# Binding an arginine-rich face of ribonuclease P protein

Arginine poses a double problem for a binder: its tip is positively charged, while its stem is hydrocarbon. The site on this ribonuclease P protein component, from Desulfarculaceae, mixes several arginines with nonpolar strand residues, so a design has to negotiate both charge and shape.

The target sequence: MTGRDLSLPKTVRLRTRPQYLAVQGDAKRRRSRHFTLLWRPNGLRQSRLGITVTRRVAGAVGRNRVKRLVREFFRHTRAELPSGFDLIVVAAPGAPALSLAQVRQELWELCRNLTPPAPGA

The starting minibinder, 93 residues long: QLRFPDREPSDEELKERKEATDKLVEEAEKSGDIAKYESLVNPAIIYFAIQEDFYDELAKKGDKAAKKTVAVYEDMLDKLWALMDKIDAAKRQ

Predicted structure:
Amino acid sequence: MTGRDLSLPKTVRLRTRPQYLAVQGDAKRRRSRHFTLLWRPNGLRQSRLGITVTRRVAGAVGRNRVKRLVREFFRHTRAELPSGFDLIVVAAPGAPALSLAQVRQELWELCRNLTPPAPGA
Amino acid sequence: QLRFPDREPSDEELKERKEATDKLVEEAEKSGDIAKYESLVNPAIIYFAIQEDFYDELAKKGDKAAKKTVAVYEDMLDKLWALMDKIDAAKRQ
Repeated sequence: MTGRDLSLPKTVRLRTRPQYLAVQGDAKRRRSRHFTLLWRPNGLRQSRLGITVTRRVAGAVGRNRVKRLVREFFRHTRAELPSGFDLIVVAAPGAPALSLAQVRQELWELCRNLTPPAPGA
Repeated sequence: QLRFPDREPSDEELKERKEATDKLVEEAEKSGDIAKYESLVNPAIIYFAIQEDFYDELAKKGDKAAKKTVAVYEDMLDKLWALMDKIDAAKRQ
């Protein structure tokens, strides 16, 4: 483990096309200037993160940078966020130019008020 | 392979999706209330972006059909992102 984005284990990542499709089919959505967040309850104790950055947004280096910054946000913030959701972050054009601080600011506003499962229901 | 219910779209499906995208952009730009189209434009962007991202992985492995699909989705996304910029500008007044 080299320390890039390796602090996010597989159990908290969306990895497969069916997992992504399941979220996008019936998810709630929220937009910021440079990101769209999709989220859906997943029935698990932990949230899972998927990230989509297309060629329209950046070349290969820029796409990898955006993914790394988003994963870094999630790793540092997941204890403060609602648990039990599958999340997809889709980057819009302009995202590769953001600083870490700007990425953290936008993603916090998208993620901080997700509706958790009802308490004790 | 059977774990992926979506298949690469046919040439006809790509054409239909491109035509639908062009029509949506035209309708939104002719509208007196372009901001109302966010609810149609944003989901389309998200769907195409997620699909394009997975087809791009196949294209990197040499899949020629996936490369064509990626190019079509990139064109559609370019038009839809440009439209979203206009929608965002209309909402800021």

Every structure and outcome here comes from computation, and none from a binding experiment. Each round makes substitutions in the running best, initially the starting binder, and is judged against it.

## Helix 2 and its surroundings

Round 1 makes F54Y, and predicted affinity falls. The binder's Phe54 rests against the target's Thr16, Arg17 and Tyr20, whereas tyrosine keeps only Arg17. That arginine also loses its contacts with binder Phe4 and Tyr55. The added hydroxyl may be awkward to accommodate here.

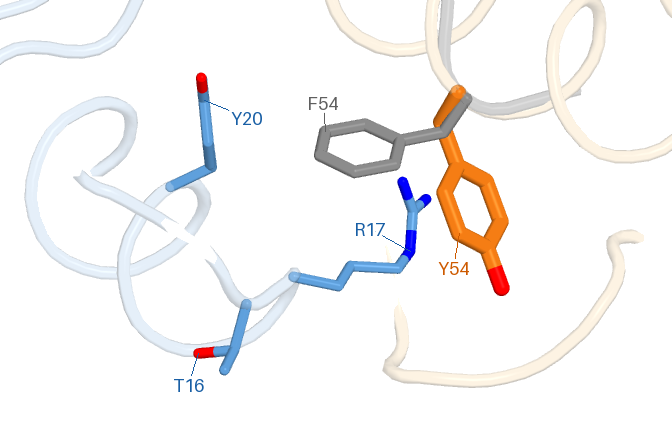
F54Y beside target Thr16, Arg17 and Tyr20, with the old side chain gray, the new one orange and target residues blue. Throughout, dashed lines are the polar contacts of just the one model drawn; a bond that most other predictions lack is treated as absent in the text.

Round 2 combines I50N, E52Y and K60E, and predicted affinity falls sharply. Binder Ile50 nestles among target Tyr20, Gln24, Thr52 and Ile88; asparagine hydrogen-bonds to Thr52 but lets go of Tyr20 and Ile88. The new tyrosine adds contact with target Arg55, and K60E removes a positive charge near target Arg63. Lost nonpolar packing plausibly outweighs both.

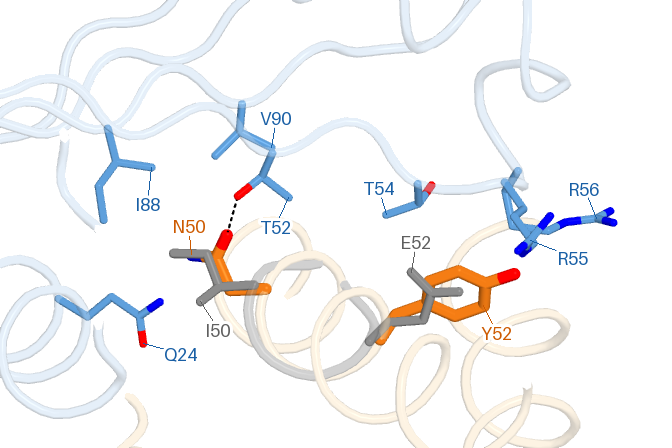
I50N and E52Y with target Gln24, Thr52, Thr54, Arg55 and Ile88.

With Q51Y, K60W and D88Q, round 3 ranks far worse. The original Gln51 hydrogen-bonds to target Arg17, Lys60 lies near target Arg63, and Asp88 forms a salt bridge with target Arg31. The variant cannot be placed reliably on the target, so its contacts offer no explanation.

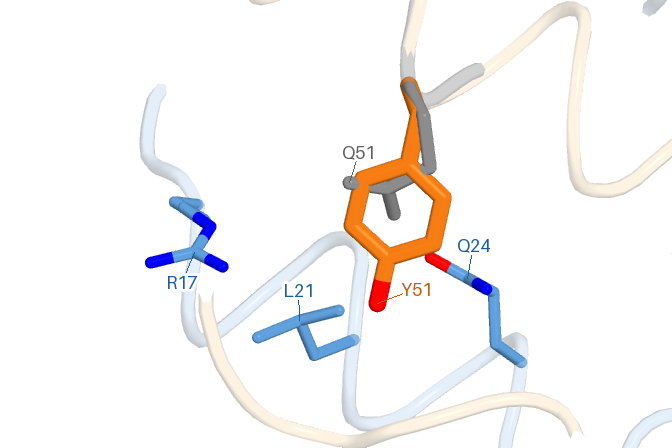
Q51Y with target Arg17, Leu21 and Gln24.

Round 4, with N42M, I46E and F54R, gives a much poorer predicted binder. Methionine forfeits Asn42's hydrogen bond to target Thr36. Glutamate pairs with target Arg29, but brings a charge to where Ile46 meets target Leu38 and Val90, and loses the latter. The new arginine faces the like charge of target Arg17. Any of these could contribute.

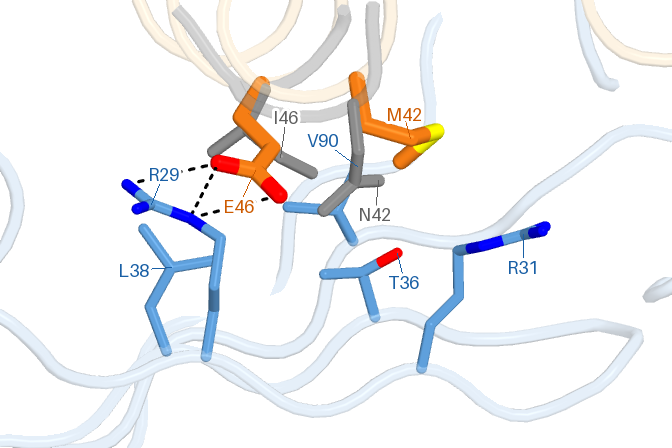
I46E and N42M with target Arg29, Arg31, Thr36, Leu38 and Val90.

The predicted effect of A49G, D53Y and M84L in round 5 is strongly negative. Tyrosine still touches target Thr52 and leucine still touches target Arg31, though binder Ile46 slips off target Val90. These modest changes hardly explain the drop. Glycine may loosen helix 2, since it favors a helix much less than alanine does.

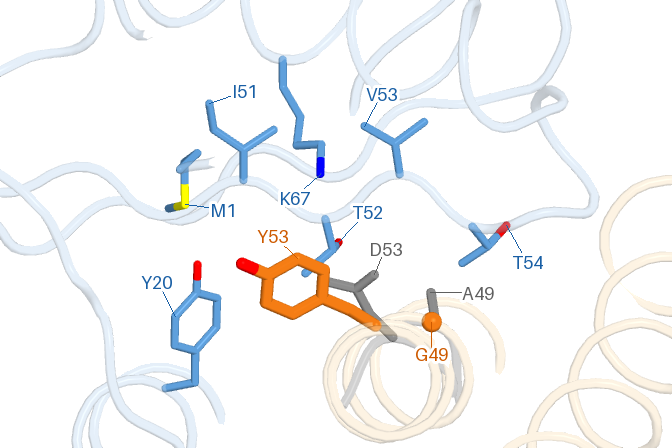
D53Y and A49G with target Thr52, Thr54 and Lys67.

Round 6 brings D6I, I50N and F54A, and ranks far worse. Binder position 6 has no lasting contact before or after. Asn50 only grazes the target, Ala54 holds nothing, and the binder adopts a different pose. Removing two hydrophobic side chains together probably leaves too little to hold the helix in place.

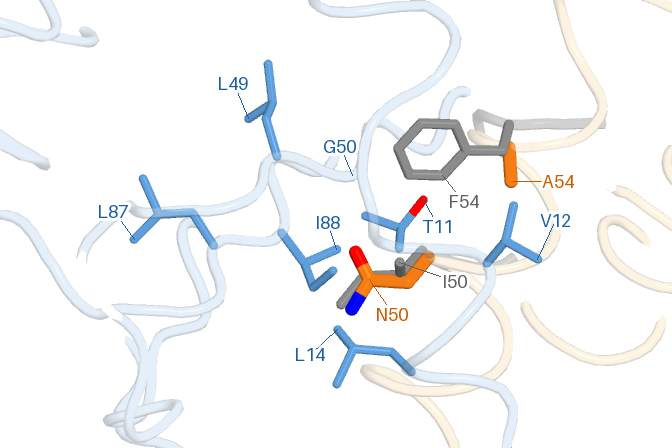
I50N and F54A, with the old binder overlaid on the new pose, near target Leu14, Gly50 and Ile88.

In round 7, Y47F, I50E and E74D are predicted to be very harmful. They remove the hydroxyl from a ring touching target Gln24, put a charge in Ile50's largely nonpolar seat, and shorten an acid paired with target Arg55. Burying glutamate is a likely cost, but no dependable pose emerges to support that reading.

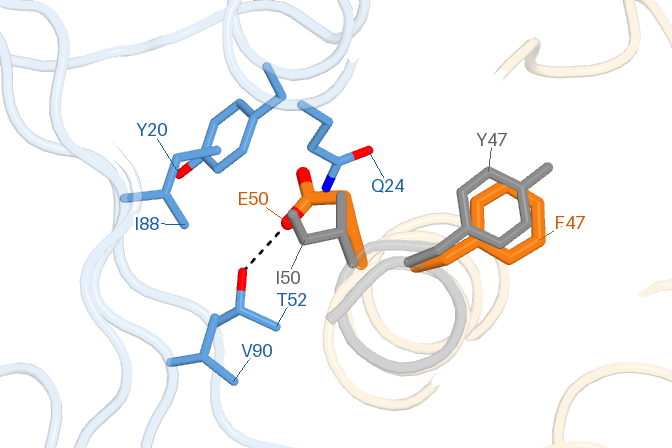
I50E and Y47F with target Tyr20, Gln24, Thr52, Ile88 and Val90.

## The flanks around target Arg17, Arg29 and Arg31

Round 8 tries R3T, D6N and M84R, and predicted affinity stays about level. Threonine gives up a glancing touch on target Pro18, while asparagine gains a hydrogen bond to target Arg17. Binder Arg84 lies against target Arg31 as methionine did, despite their like charges. Gains and losses may cancel, and the substitutions are not kept.

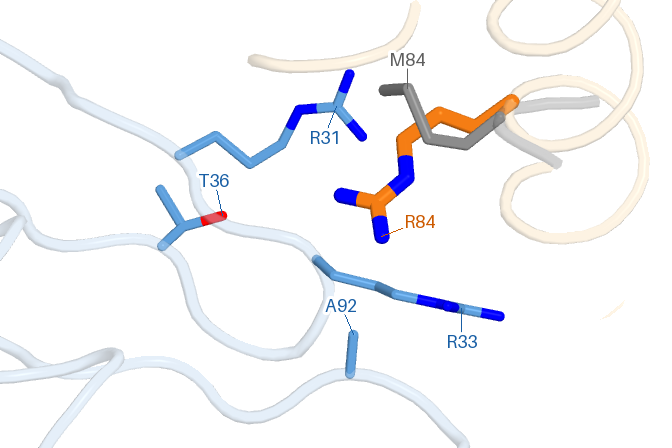
M84R with target Arg31, Arg33, Thr36 and Ala92.

Round 9 makes Q51N alone, and predicted affinity rises. The amide, now one carbon shorter, still hydrogen-bonds to target Arg17. Elsewhere, binder Glu74 gains contact with target Arg56 and binder Phe4 leaves Arg17. A less flexible side chain may make the same bond at a lower entropic cost, though the contacts do not settle it. This becomes the running best.

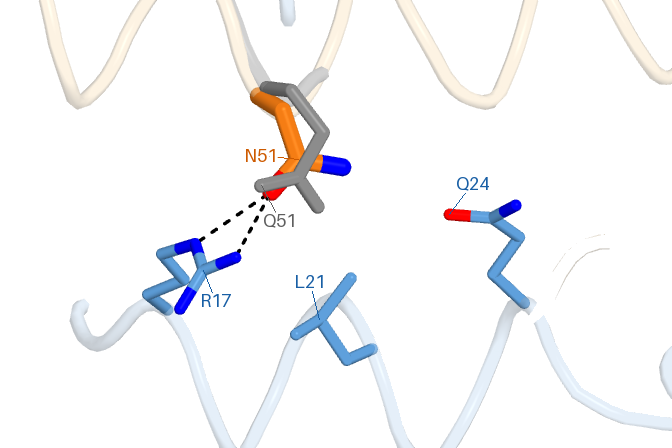
Q51N with target Arg17, Leu21 and Gln24.

Round 10 adds D6M, P43E and D56E, giving a better predicted binder. Asp6, which in the running best pairs with target Arg17, gives way to a methionine that hydrogen-bonds to it through the backbone. Glu43 turns proline's simple contact with target Arg29 into a salt bridge. Glu56 keeps the bridge to target Arg55 and also lies along it. Better pairing with these arginines is a plausible cause, but no substitution can be credited alone. All three carry forward.

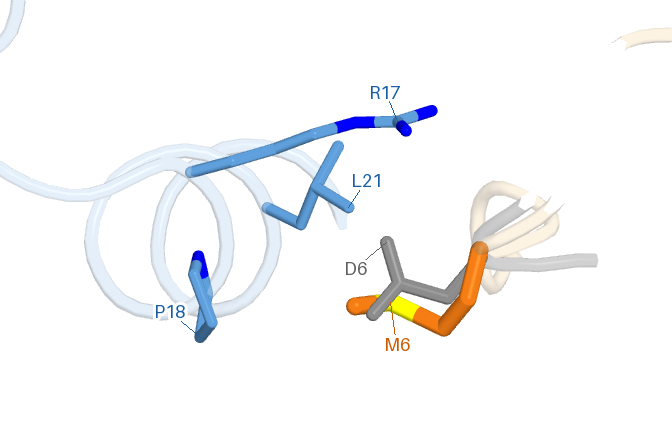
D6M with target Arg17, Pro18 and Leu21.

After E43V, F54N and E74A in round 11, predicted affinity falls. Valine and alanine give up salt bridges to target Arg29 and Arg55 respectively, and asparagine touches target Arg17 without reaching Thr16 or Tyr20. The loss could come from charge pairing, ring packing or both.

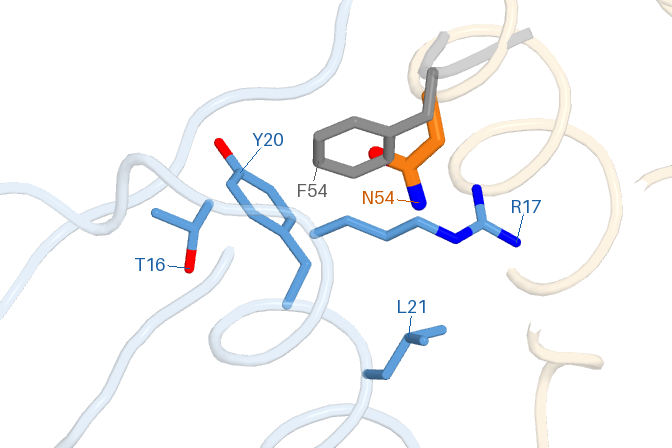
F54N with target Thr16, Arg17, Tyr20 and Leu21.

## Across the target's strands and the Arg55 loop

D53E, in round 12, is predicted to be harmless, with no clear benefit. The longer acid keeps aspartate's contact with target Thr52, adds a hydrogen bond to it, and reaches target Lys67 for a salt bridge. Such bonds may only repay the cost of shedding water. The binder retains Asp53.

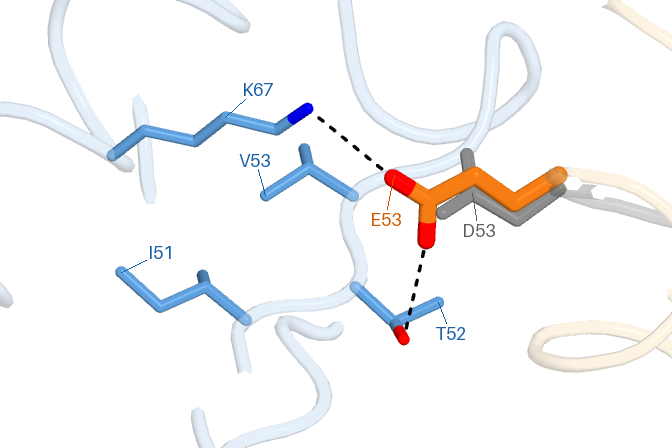
D53E with target Ile51, Thr52, Val53 and Lys67.

Round 13 introduces L2H, P5R and E38Y, and ranks far worse. The first two lose faint contacts with target Gly25 and Arg17. Tyrosine abandons Glu38's salt bridge with target Arg31, instead leaning on target Arg29 and hydrogen-bonding to its backbone. The whole pose shifts, so the bridge may help position the binder, although the loop substitutions could also be responsible.

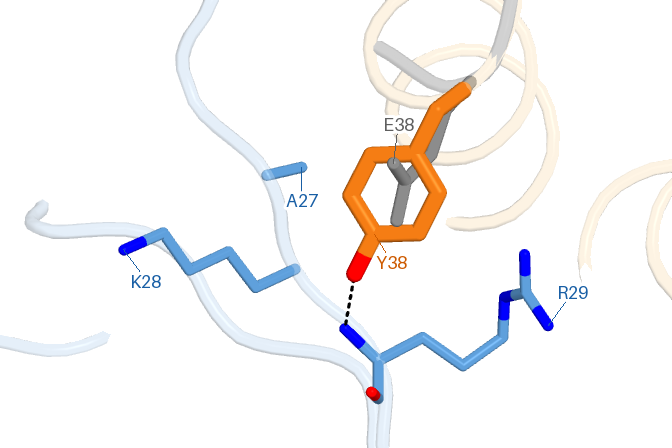
E38Y, with the old binder overlaid on the new pose, beside target Ala27, Lys28 and Arg29.

For N42E, I50H and L77T in round 14, the predicted effect is heavily negative. Glutamate trades a hydrogen bond to target Thr36 for salt bridges with target Arg29 and Arg31. Histidine misses Ile88 and Val90 on the target's strands, and threonine loses Leu77's contact with target Thr54. Binder Phe54 also loses part of its packing. The new charge pairs apparently cannot compensate.

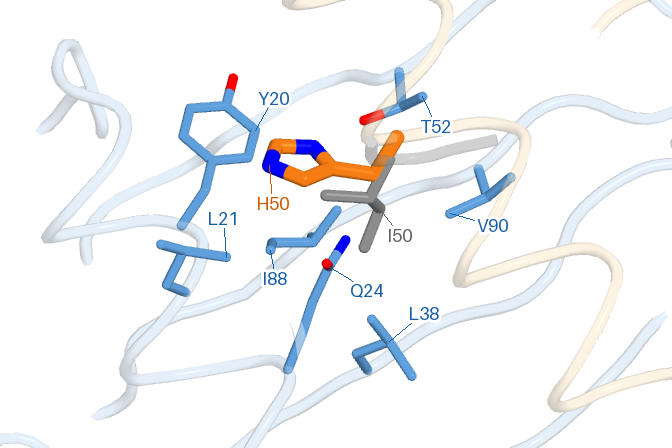
I50H with target Tyr20, Gln24, Ile88 and Val90.

Round 15, with F4W, F54H and E74R, ranks about the same. Tryptophan leaves target Leu21, which binder Met6 picks up. Histidine keeps only Arg17 of Phe54's target partners, and binder Arg74 replaces a salt bridge to target Arg55 with like charges side by side. The contacts do not explain this tolerance, but it suggests that neither Phe54 nor Glu74 is indispensable. The running best stands.

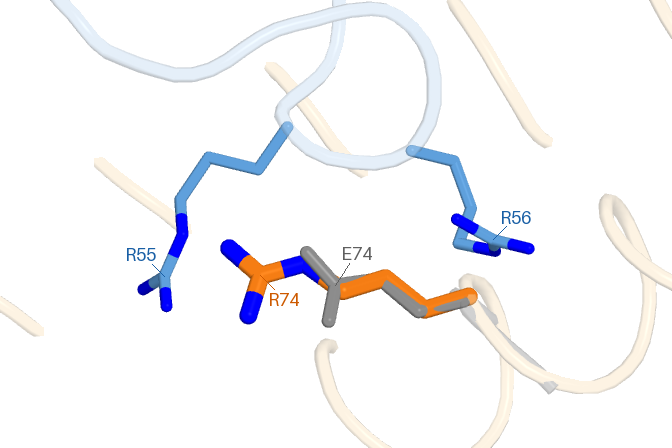
E74R with target Arg55 and Arg56.

Round 16 makes I46V, and predicted affinity is essentially unchanged. Valine still covers target Thr36 and Leu38 but no longer reaches Arg29, which binder Ser39 now hydrogen-bonds. A smaller branched hydrophobe seems sufficient here, without offering an advantage, so Ile46 stays.

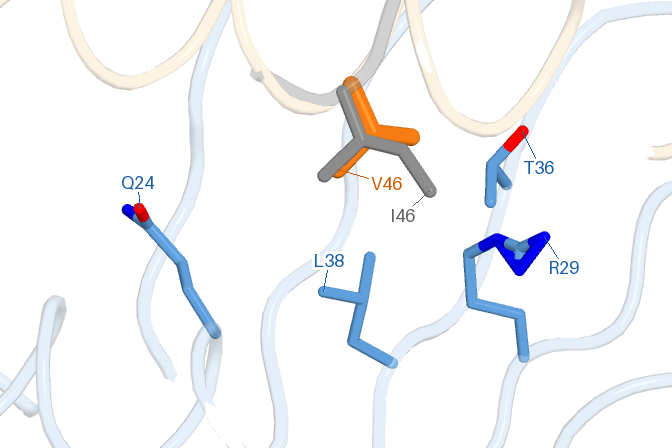
I46V with target Gln24, Arg29, Thr36 and Leu38.

## The interface as a whole

The best design overall comes from round 10 and carries D6M, P43E, Q51N and D56E. It is a far better predicted binder than the start, with a confidently modelled interface.

Its sequence: QLRFPMREPSDEELKERKEATDKLVEEAEKSGDIAKYESLVNEAIIYFAINEDFYEELAKKGDKAAKKTVAVYEDMLDKLWALMDKIDAAKRQ

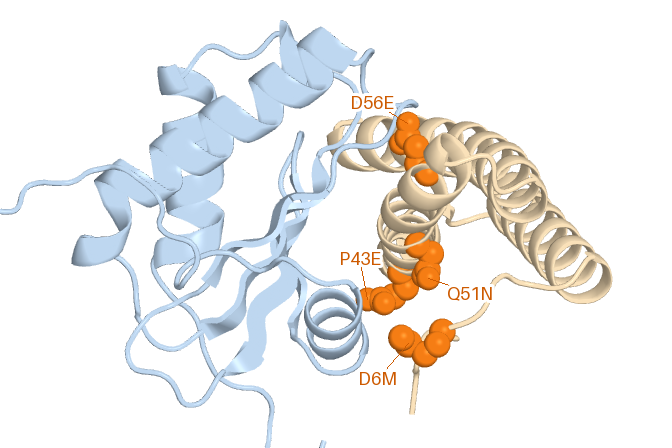
The final complex, target pale blue and binder pale orange, with side chains that differ from the start as orange spheres.

The predictions favor a hydrophobic center on helix 2. Binder Ile50 sits against target Tyr20, Gln24, Ile88 and Val90, and every design with a polar residue there ranks far worse, though always alongside other substitutions. Binder position 46 takes isoleucine or valine over target Thr36 and Leu38. At binder position 54, phenylalanine is preferred to tyrosine, while histidine is tolerated in one combination.

Around that center, the favored design offers acids to the target's arginines: Glu38 and Asp88 to Arg31, Glu43 to Arg29, Glu56 and Glu74 to Arg55, and Asp78 to Arg56. Binder Asn42 hydrogen-bonds to target Thr36, and binder Trp81 covers target Ala92 and Pro93. The clearest single preference is for the short amide of binder Asn51 beside target Arg17.

The predictions argue against trading central nonpolar packing for polar bonds, and against assuming that an extra salt bridge must help. They favor a snug hydrophobic middle, with acids and amides around its rim.